# Minibinder mutations against a bacterial nuclease domain

The target is a bacterial protein containing a Phage-Barnase-EndoU-ColicinE5/D-RelE like nuclease 2 domain. Its site spans a helix, several strands and adjoining loops, mixing hydrophobic and polar patches.

Target sequence: MAFSVNGVPIRLTRERWFHIVENHDELAGRYDDVLSTIENPDLILQGYGGALLAVRGMGRLRYLVVVYKELSSDDGFVLSAYFTRKIDRRKAIWKRSS

Starting binder, 79 residues: QSLNELAKMLIDYYEKNMHTLTHKQLSKITKVFDRIFIFEIEAGAELAEAGGGAEMSAEAAAEEEEIMREIERLLAELQ

Here is the predicted structure of the unmutated complex.
């Protein structure tokens, strides 16, 4: 479980994680990176369907993207996660202020 | 229907039904979520690199249509 920047608990179940790694084997062993990206992103993009995309730079011109949904102030869940080499910073709805 | 509306329908379906879906159904839904959100990031980034006022390429528009059809097919299967 990870708390979003809005303080919402976001669930990442073992079953959900299995399916994510099934599609993205490069994420194997990076469960904590996914959780920390939700808790401490570089930026958050507004996604399709009301999802939020937490983004963190991981070095070597790569970004870890974690797609999640806030259902209420007390519940949310992870939809997907993957690495990408490019993002559109102009679509950010939240950015780290430091 | 737009990709945004279809994505919302699939997410809402998953939210309501995640406890009853089979392993195979969950695998299919995950693959479609990946297609949706990878497309969103990559298409958005391509438009940003092309500069303001740029339109989506024919290739990106075709991919968007393919994703929309895939969501519709999946929702019909899941009922």
């Amino acid at each position: 479980m990870a708390f979003s920047v809005n303080g919402v608990p976001i669930r990442l179940t073992r079953e959900r994680w299995f399916h994510i790694v099934e599609n993205h084997d490069e994420l194997a062993g990076r469960y904590d990176d996914v959780l920390s990206t939700i808790e401490n992103p570089d930026l958050i993009l507004q996604g399709y369907g009301g999802a939020l995309l937490a983004v963190r730079g991981m070095g070597r011109l790569r970004y870890l993207v974690v797609v999640y949904k806030e259902l209420s102030s007390d519940d949310g869940f992870v939809l997907s996660a993957y690495f990408t080499r490019k993002i559109d910073r102009r679509k950010a709805i939240w950015k780290r202020s430091s | 229907q737009s990709l945004n509306e279809l994505a919302k329908m699939l997410i809402d379906y998953y939210e309501k039904n995640m406890h009853t879906l089979t392993h195979k159904q969950l695998s299919k839904i995950t693959k479609v979520f990946d297609r949706i959100f990878i497309f969103e990031i990559e298409a958005g980034a391509e438009l940003a690199e092309a500069g303001g006022g740029a339109e989506m390429s024919a290739e990106a528009a075709a991919e968007e249509e393919e994703i929309m059809r895939e969501i519709e097919r999946l929702l019909a299967e899941l009922q």

Nothing here is assayed: all structures and binding outcomes are model predictions. Names such as Y48 denote target residues unless marked as the binder's.

## 1. Positions 4, 46 and 49

This candidate combines N to Q at position 4, E to I at 46 and E to D at 49. Binder N4, in helix 1, packs on Y48 and hydrogen-bonds to the G49 backbone; in helix 2, position 46 lacks steady contact and 49 grazes K86. Computationally, it binds unfavorably compared with the running best, the starting design. Glutamine keeps the contacts and aspartate forms a salt bridge with K86, leaving the decline unexplained.

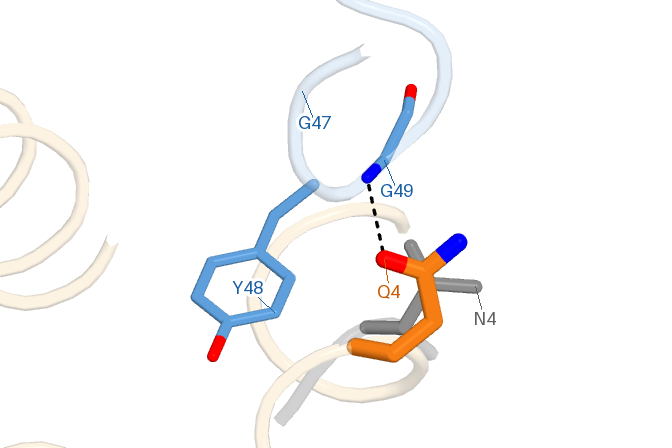
N to Q at position 4 beside target G47, Y48 and G49, with the old side chain gray, the new orange and the target blue. Only one of the repeated predictions is pictured each time, with dashes for its possible hydrogen bonds; a bond that most other predictions lack is treated as absent in the text.

## 2. Positions 39 and 45

In helix 2, F to L at position 39 replaces a residue brushing Y48, and A to G at 45 one resting on K86 and I87. The predicted effect is weaker binding. Leucine makes no steady contact, and glycine only skims I87 and D88. Losing the methyl group may cost both packing and helix stability.

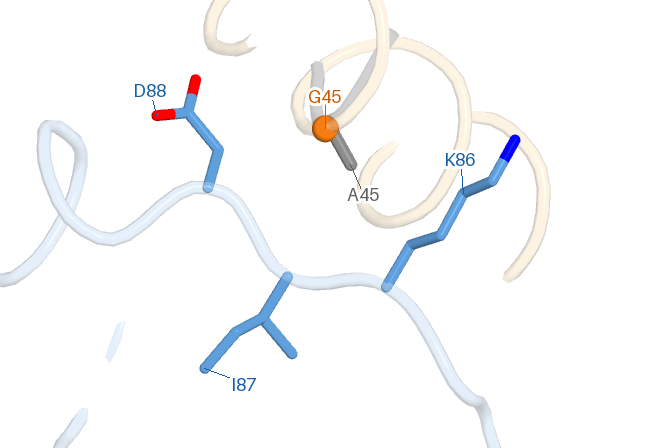
A to G at position 45, with target K86, I87 and D88.

## 3. Positions 34 and 41

Helix 2 receives D to S at position 34 and I to V at 41. The aspartate hydrogen-bonds to N23, H24 and S80; the isoleucine packs on L53 and T84. The variant shows no predicted gain or loss. Serine retains the H24 and S80 bonds and valine meets I87, apparently enough to compensate.

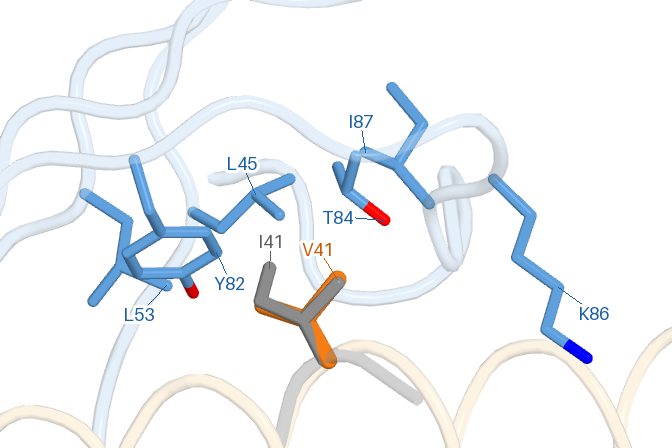
I to V at position 41, with target L53, T84 and I87.

## 4. Positions 8, 33 and 47

The mutations are K to P at position 8, F to Y at 33 and L to V at 47. The original residues lie against G49, pack on L79 and graze R90, respectively. Computationally, this candidate binds far worse than the running best. Proline and tyrosine keep their partners and valine has none, while binder N4 and I11 lose their hold on G49. Proline, lacking a backbone NH, plausibly distorts helix 1.

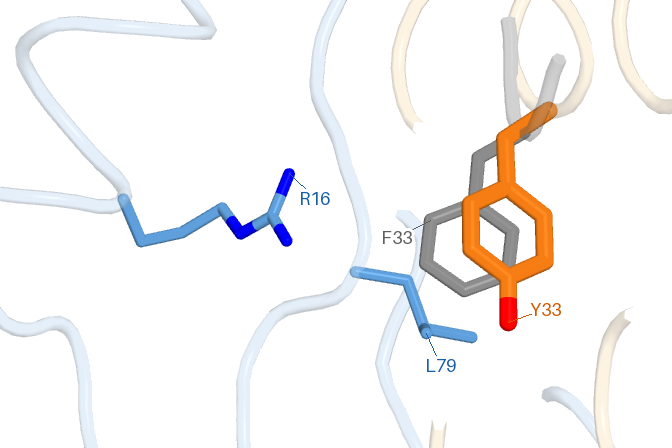
F to Y at position 33, with target R16 and L79.

## 5. Positions 40 and 44

Helix 2 takes E to D at position 40 and G to S at 44. The glutamate packs on G47 and Y48 and bonds to the Y48 backbone; the glycine scarcely reaches D88 and K91. Together, the mutations are predicted to strengthen binding. Aspartate keeps its Y48 contacts, and serine hydrogen-bonds to D88. A small hydroxyl donor likely suits that carboxylate, though neither mutation is tested alone. Both carry forward in the new running best.

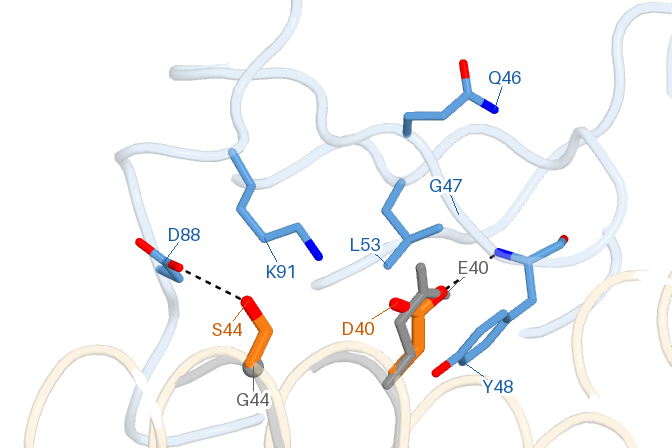
E to D at position 40 and G to S at 44, with target Y48 and D88.

## 6. Positions 27 and 34

S to R at position 27, which lightly touches H19 and E22, accompanies D to S at 34, which bonds to N23, H24 and S80. The variant neither gains nor loses predicted affinity. Arginine forms a salt bridge with E22, perhaps offset by the loss of bonds to N23 from positions 31 and 34.

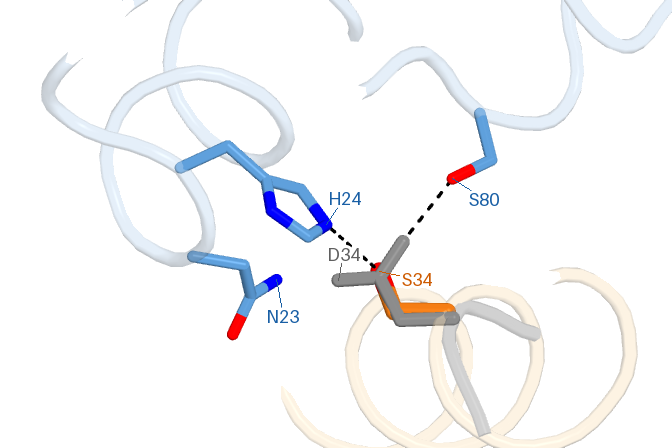
D to S at position 34, with target N23, H24 and S80.

## 7. Positions 4, 44 and 64

This candidate carries N to K at position 4, S to V at 44 and E to R at 64. The asparagine bonds to the G49 backbone, the serine to D88, and the glutamate, in helix 3, brushes Y48. Computed binding falls far below the running best. All these interactions disappear, as does binder D40's bond to Y48. The lost hydrogen bonds are a likely cause; valine has no hydroxyl to offer D88.

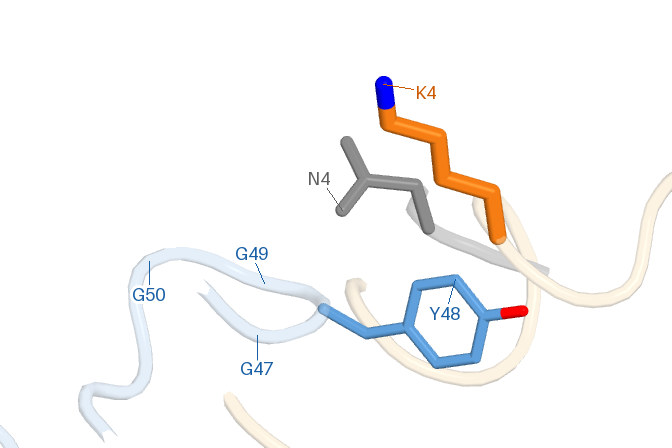
N to K at position 4, with target Y48 and G49.

## 8. Positions 30 and 34

T to S at position 30 joins D to S at 34. The threonine bonds to R16 and packs on R16 and H19; the aspartate bonds to N23, H24 and S80. Predicted binding stays about as it is. Binder S30 switches to N23, while binder S34 keeps H24 and S80, suggesting an adaptable polar patch.

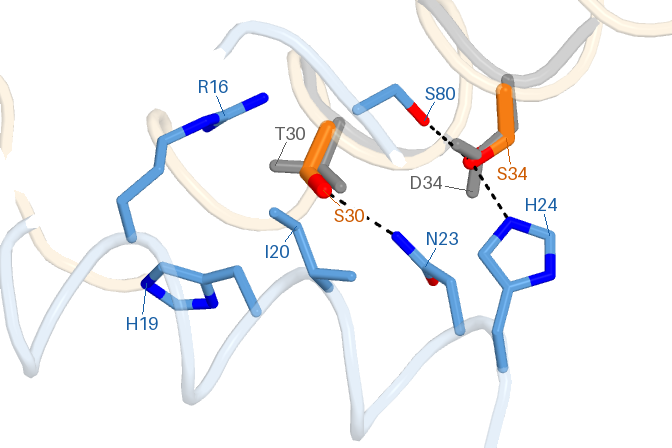
T to S at position 30 and D to S at 34, with target R16, N23, H24 and S80.

## 9. Positions 36 and 44

I to R at position 36 replaces a residue packed on Y48, and S to L at 44 one bonded to D88. The variant is predicted to bind far worse. No reliable bound arrangement emerges, so new contacts cannot be assigned. Charge at a hydrophobic contact, or nonpolar bulk beside D88, could be responsible.

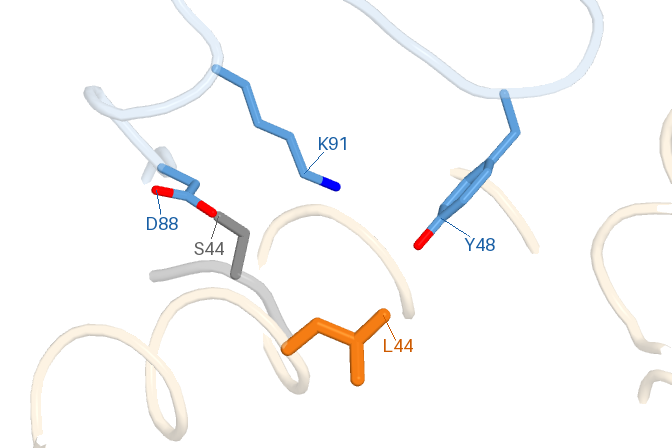
S to L at position 44, with target Y48, D88 and K91.

## 10. Positions 3 and 64

The mutations are L to F at position 3, which packs on Y48, and E to N at 64, which just reaches it. Computationally, the candidate compares unfavorably with the running best. Phenylalanine stays on Y48, while asparagine makes no steady contact. The larger ring may shift helix 1, since binder K8 now approaches the like-charged K69, although binder D12 gains a salt bridge there.

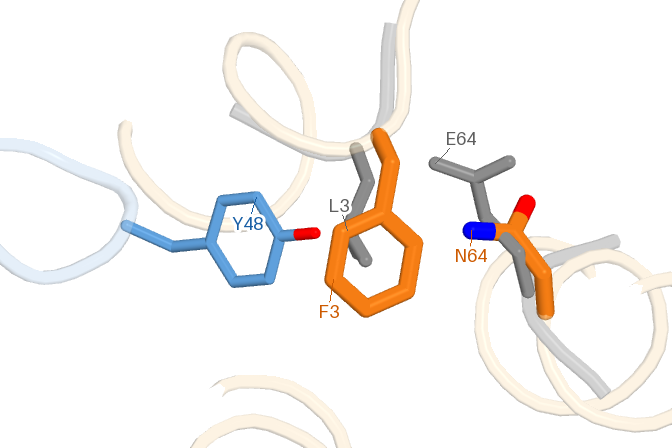
L to F at position 3 and E to N at 64, with target Y48.

## 11. Positions 40 and 41

D to E at position 40 accompanies I to V at 41. The aspartate bonds to the Y48 backbone; the isoleucine now packs on L45, L53, V65 and I87. Binding is predicted to remain about level. Glutamate keeps the bond and valine retains only I87. Either acid seems adequate, hinting that binder S44 underlies the earlier gain.

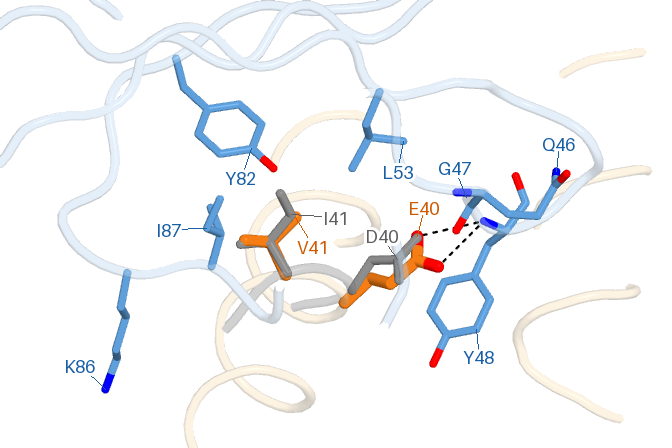
D to E at position 40 and I to V at 41, with target Y48, L53 and I87.

## 12. Positions 3 and 38

L to P at position 3 and I to T at 38 replace residues packed on Y48 and Y82, respectively. The variant binds worse in the model. Proline still meets Y48, while position 38 trades packing for a backbone hydrogen bond to Y82. Lost hydrophobic cover or a disturbed start to helix 1 may explain this.

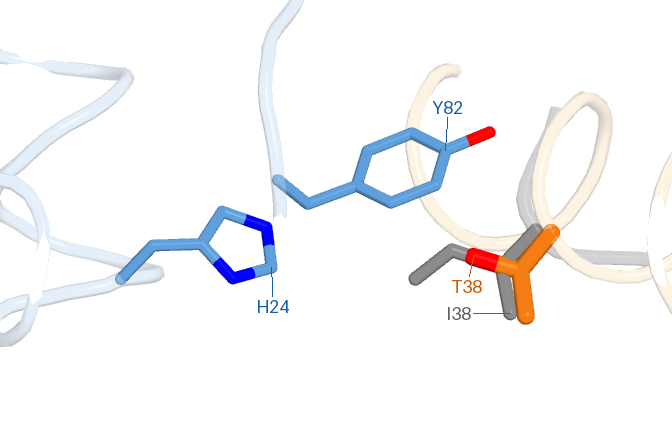
I to T at position 38, with target H24 and Y82.

## 13. Positions 8 and 11

Helix 1 receives K to L at position 8 and I to L at 11. Both original residues lie against G49, and the isoleucine also against L79. Computed binding compares unfavorably with the running best. The leucines keep the same partners, so the contacts offer no clear explanation.

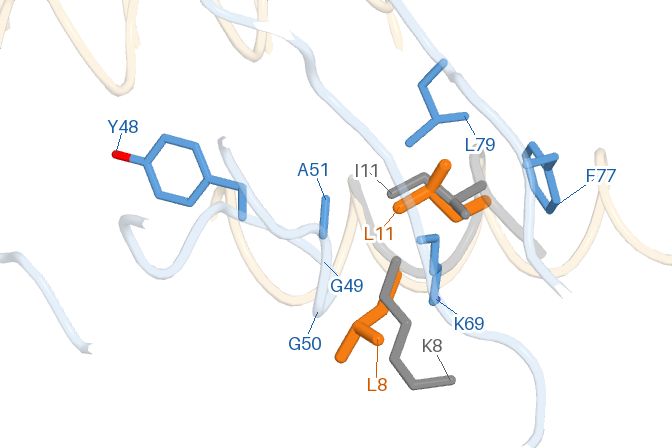
K to L at position 8 and I to L at 11, with target G49 and L79.

## 14. Positions 4, 8 and 26

This candidate has N to S at position 4, K to E at 8 and L to Q at 26. The asparagine engages Y48 and the G49 backbone, the lysine G49, and the leucine H19. Predicted binding is essentially unchanged. Those contacts persist, and glutamine adds a hydrogen bond to E15. These polar replacements are probably tolerated because they preserve the fit.

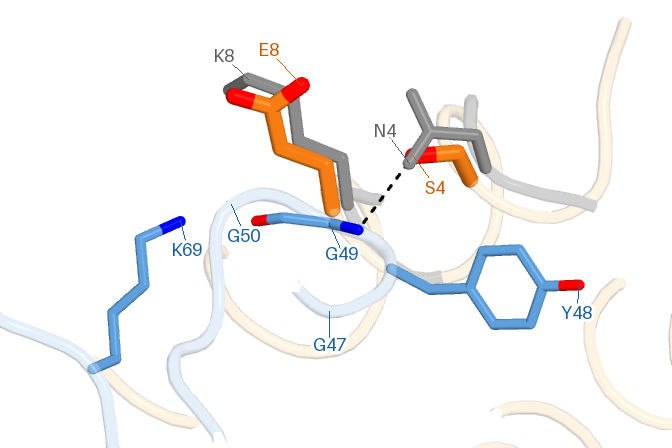
N to S at position 4 and K to E at 8, with target Y48, G49 and K69.

## 15. Positions 38, 39 and 64

The mutations are I to A at position 38, F to Y at 39 and E to R at 64. The isoleucine packs on Y82; the others graze Y48. The variant is predicted to bind worse. Alanine hardly reaches Y82, tyrosine remains marginal and arginine lacks steady contact. As with threonine at 38, reduced packing on the Y82 ring is a plausible cost.

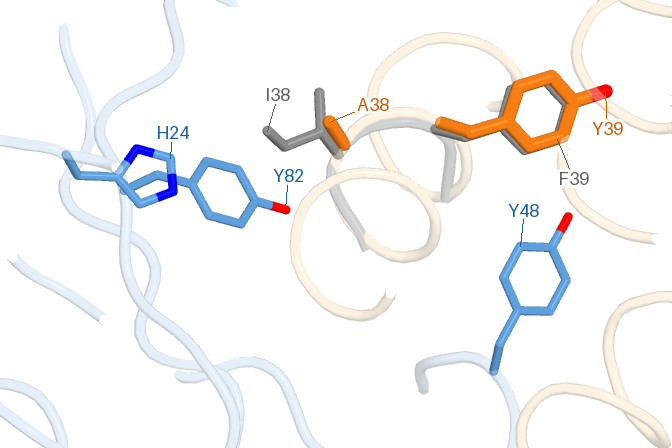
I to A at position 38 and F to Y at 39, with target Y48 and Y82.

## 16. Positions 18, 33 and 41

M to E at position 18, in helix 1, joins F to W at 33 and I to V at 41. The methionine brushes R11, the phenylalanine packs on L79, and the isoleucine on L45, L53, V65 and I87. Computationally, the candidate binds favorably compared with the running best. Glutamate forms a salt bridge with R11, tryptophan spans L79 and R16, and valine keeps I87. Since valine appears in earlier neutral candidates, the charge pair and broader ring are likelier contributors. All three mutations carry forward.

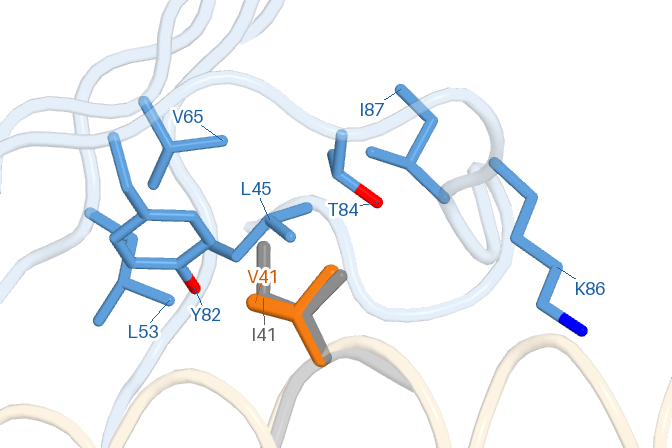
I to V at position 41, with target L45, L53, V65 and I87.

## The best design and what the target favors

Candidate 16, which includes candidate 5's mutations, is the best overall, with a confidently modelled interface and better predicted binding than the start.

Final binder: QSLNELAKMLIDYYEKNEHTLTHKQLSKITKVWDRIFIFDVEASAELAEAGGGAEMSAEAAAEEEEIMREIERLLAELQ

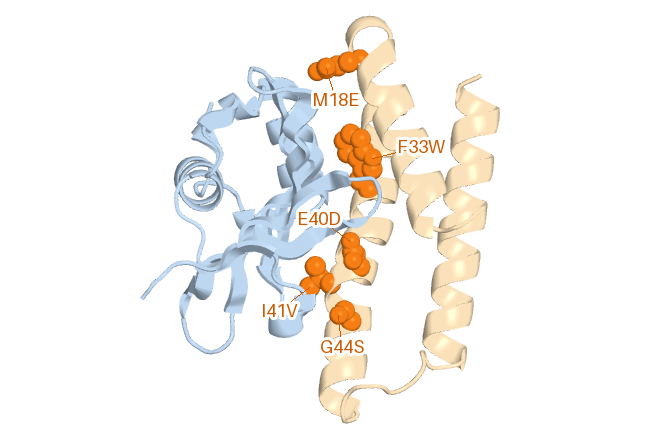
The final complex, with the target pale blue, the binder pale orange and side chains differing from the start as orange spheres.

The predictions favor hydrophobic packing from binder L3, I36 and F37 around Y48, binder I11 and W33 on L79, binder I38 on Y82 and binder A45 against K86 and I87. Position 41 accepts isoleucine or valine.

Polar preferences include serine at 44 for D88, glutamate at 18 for R11, and hydrogen bonds from positions 4 and 40 to the backbone of G49 and Y48. Position 34 accepts aspartate or serine for H24 and S80.

Because mutations come in groups, individual effects remain inferences. The predictions argue against proline in helix 1, nonpolar side chains at 44, arginine at 36 and smaller residues at 38 or 45.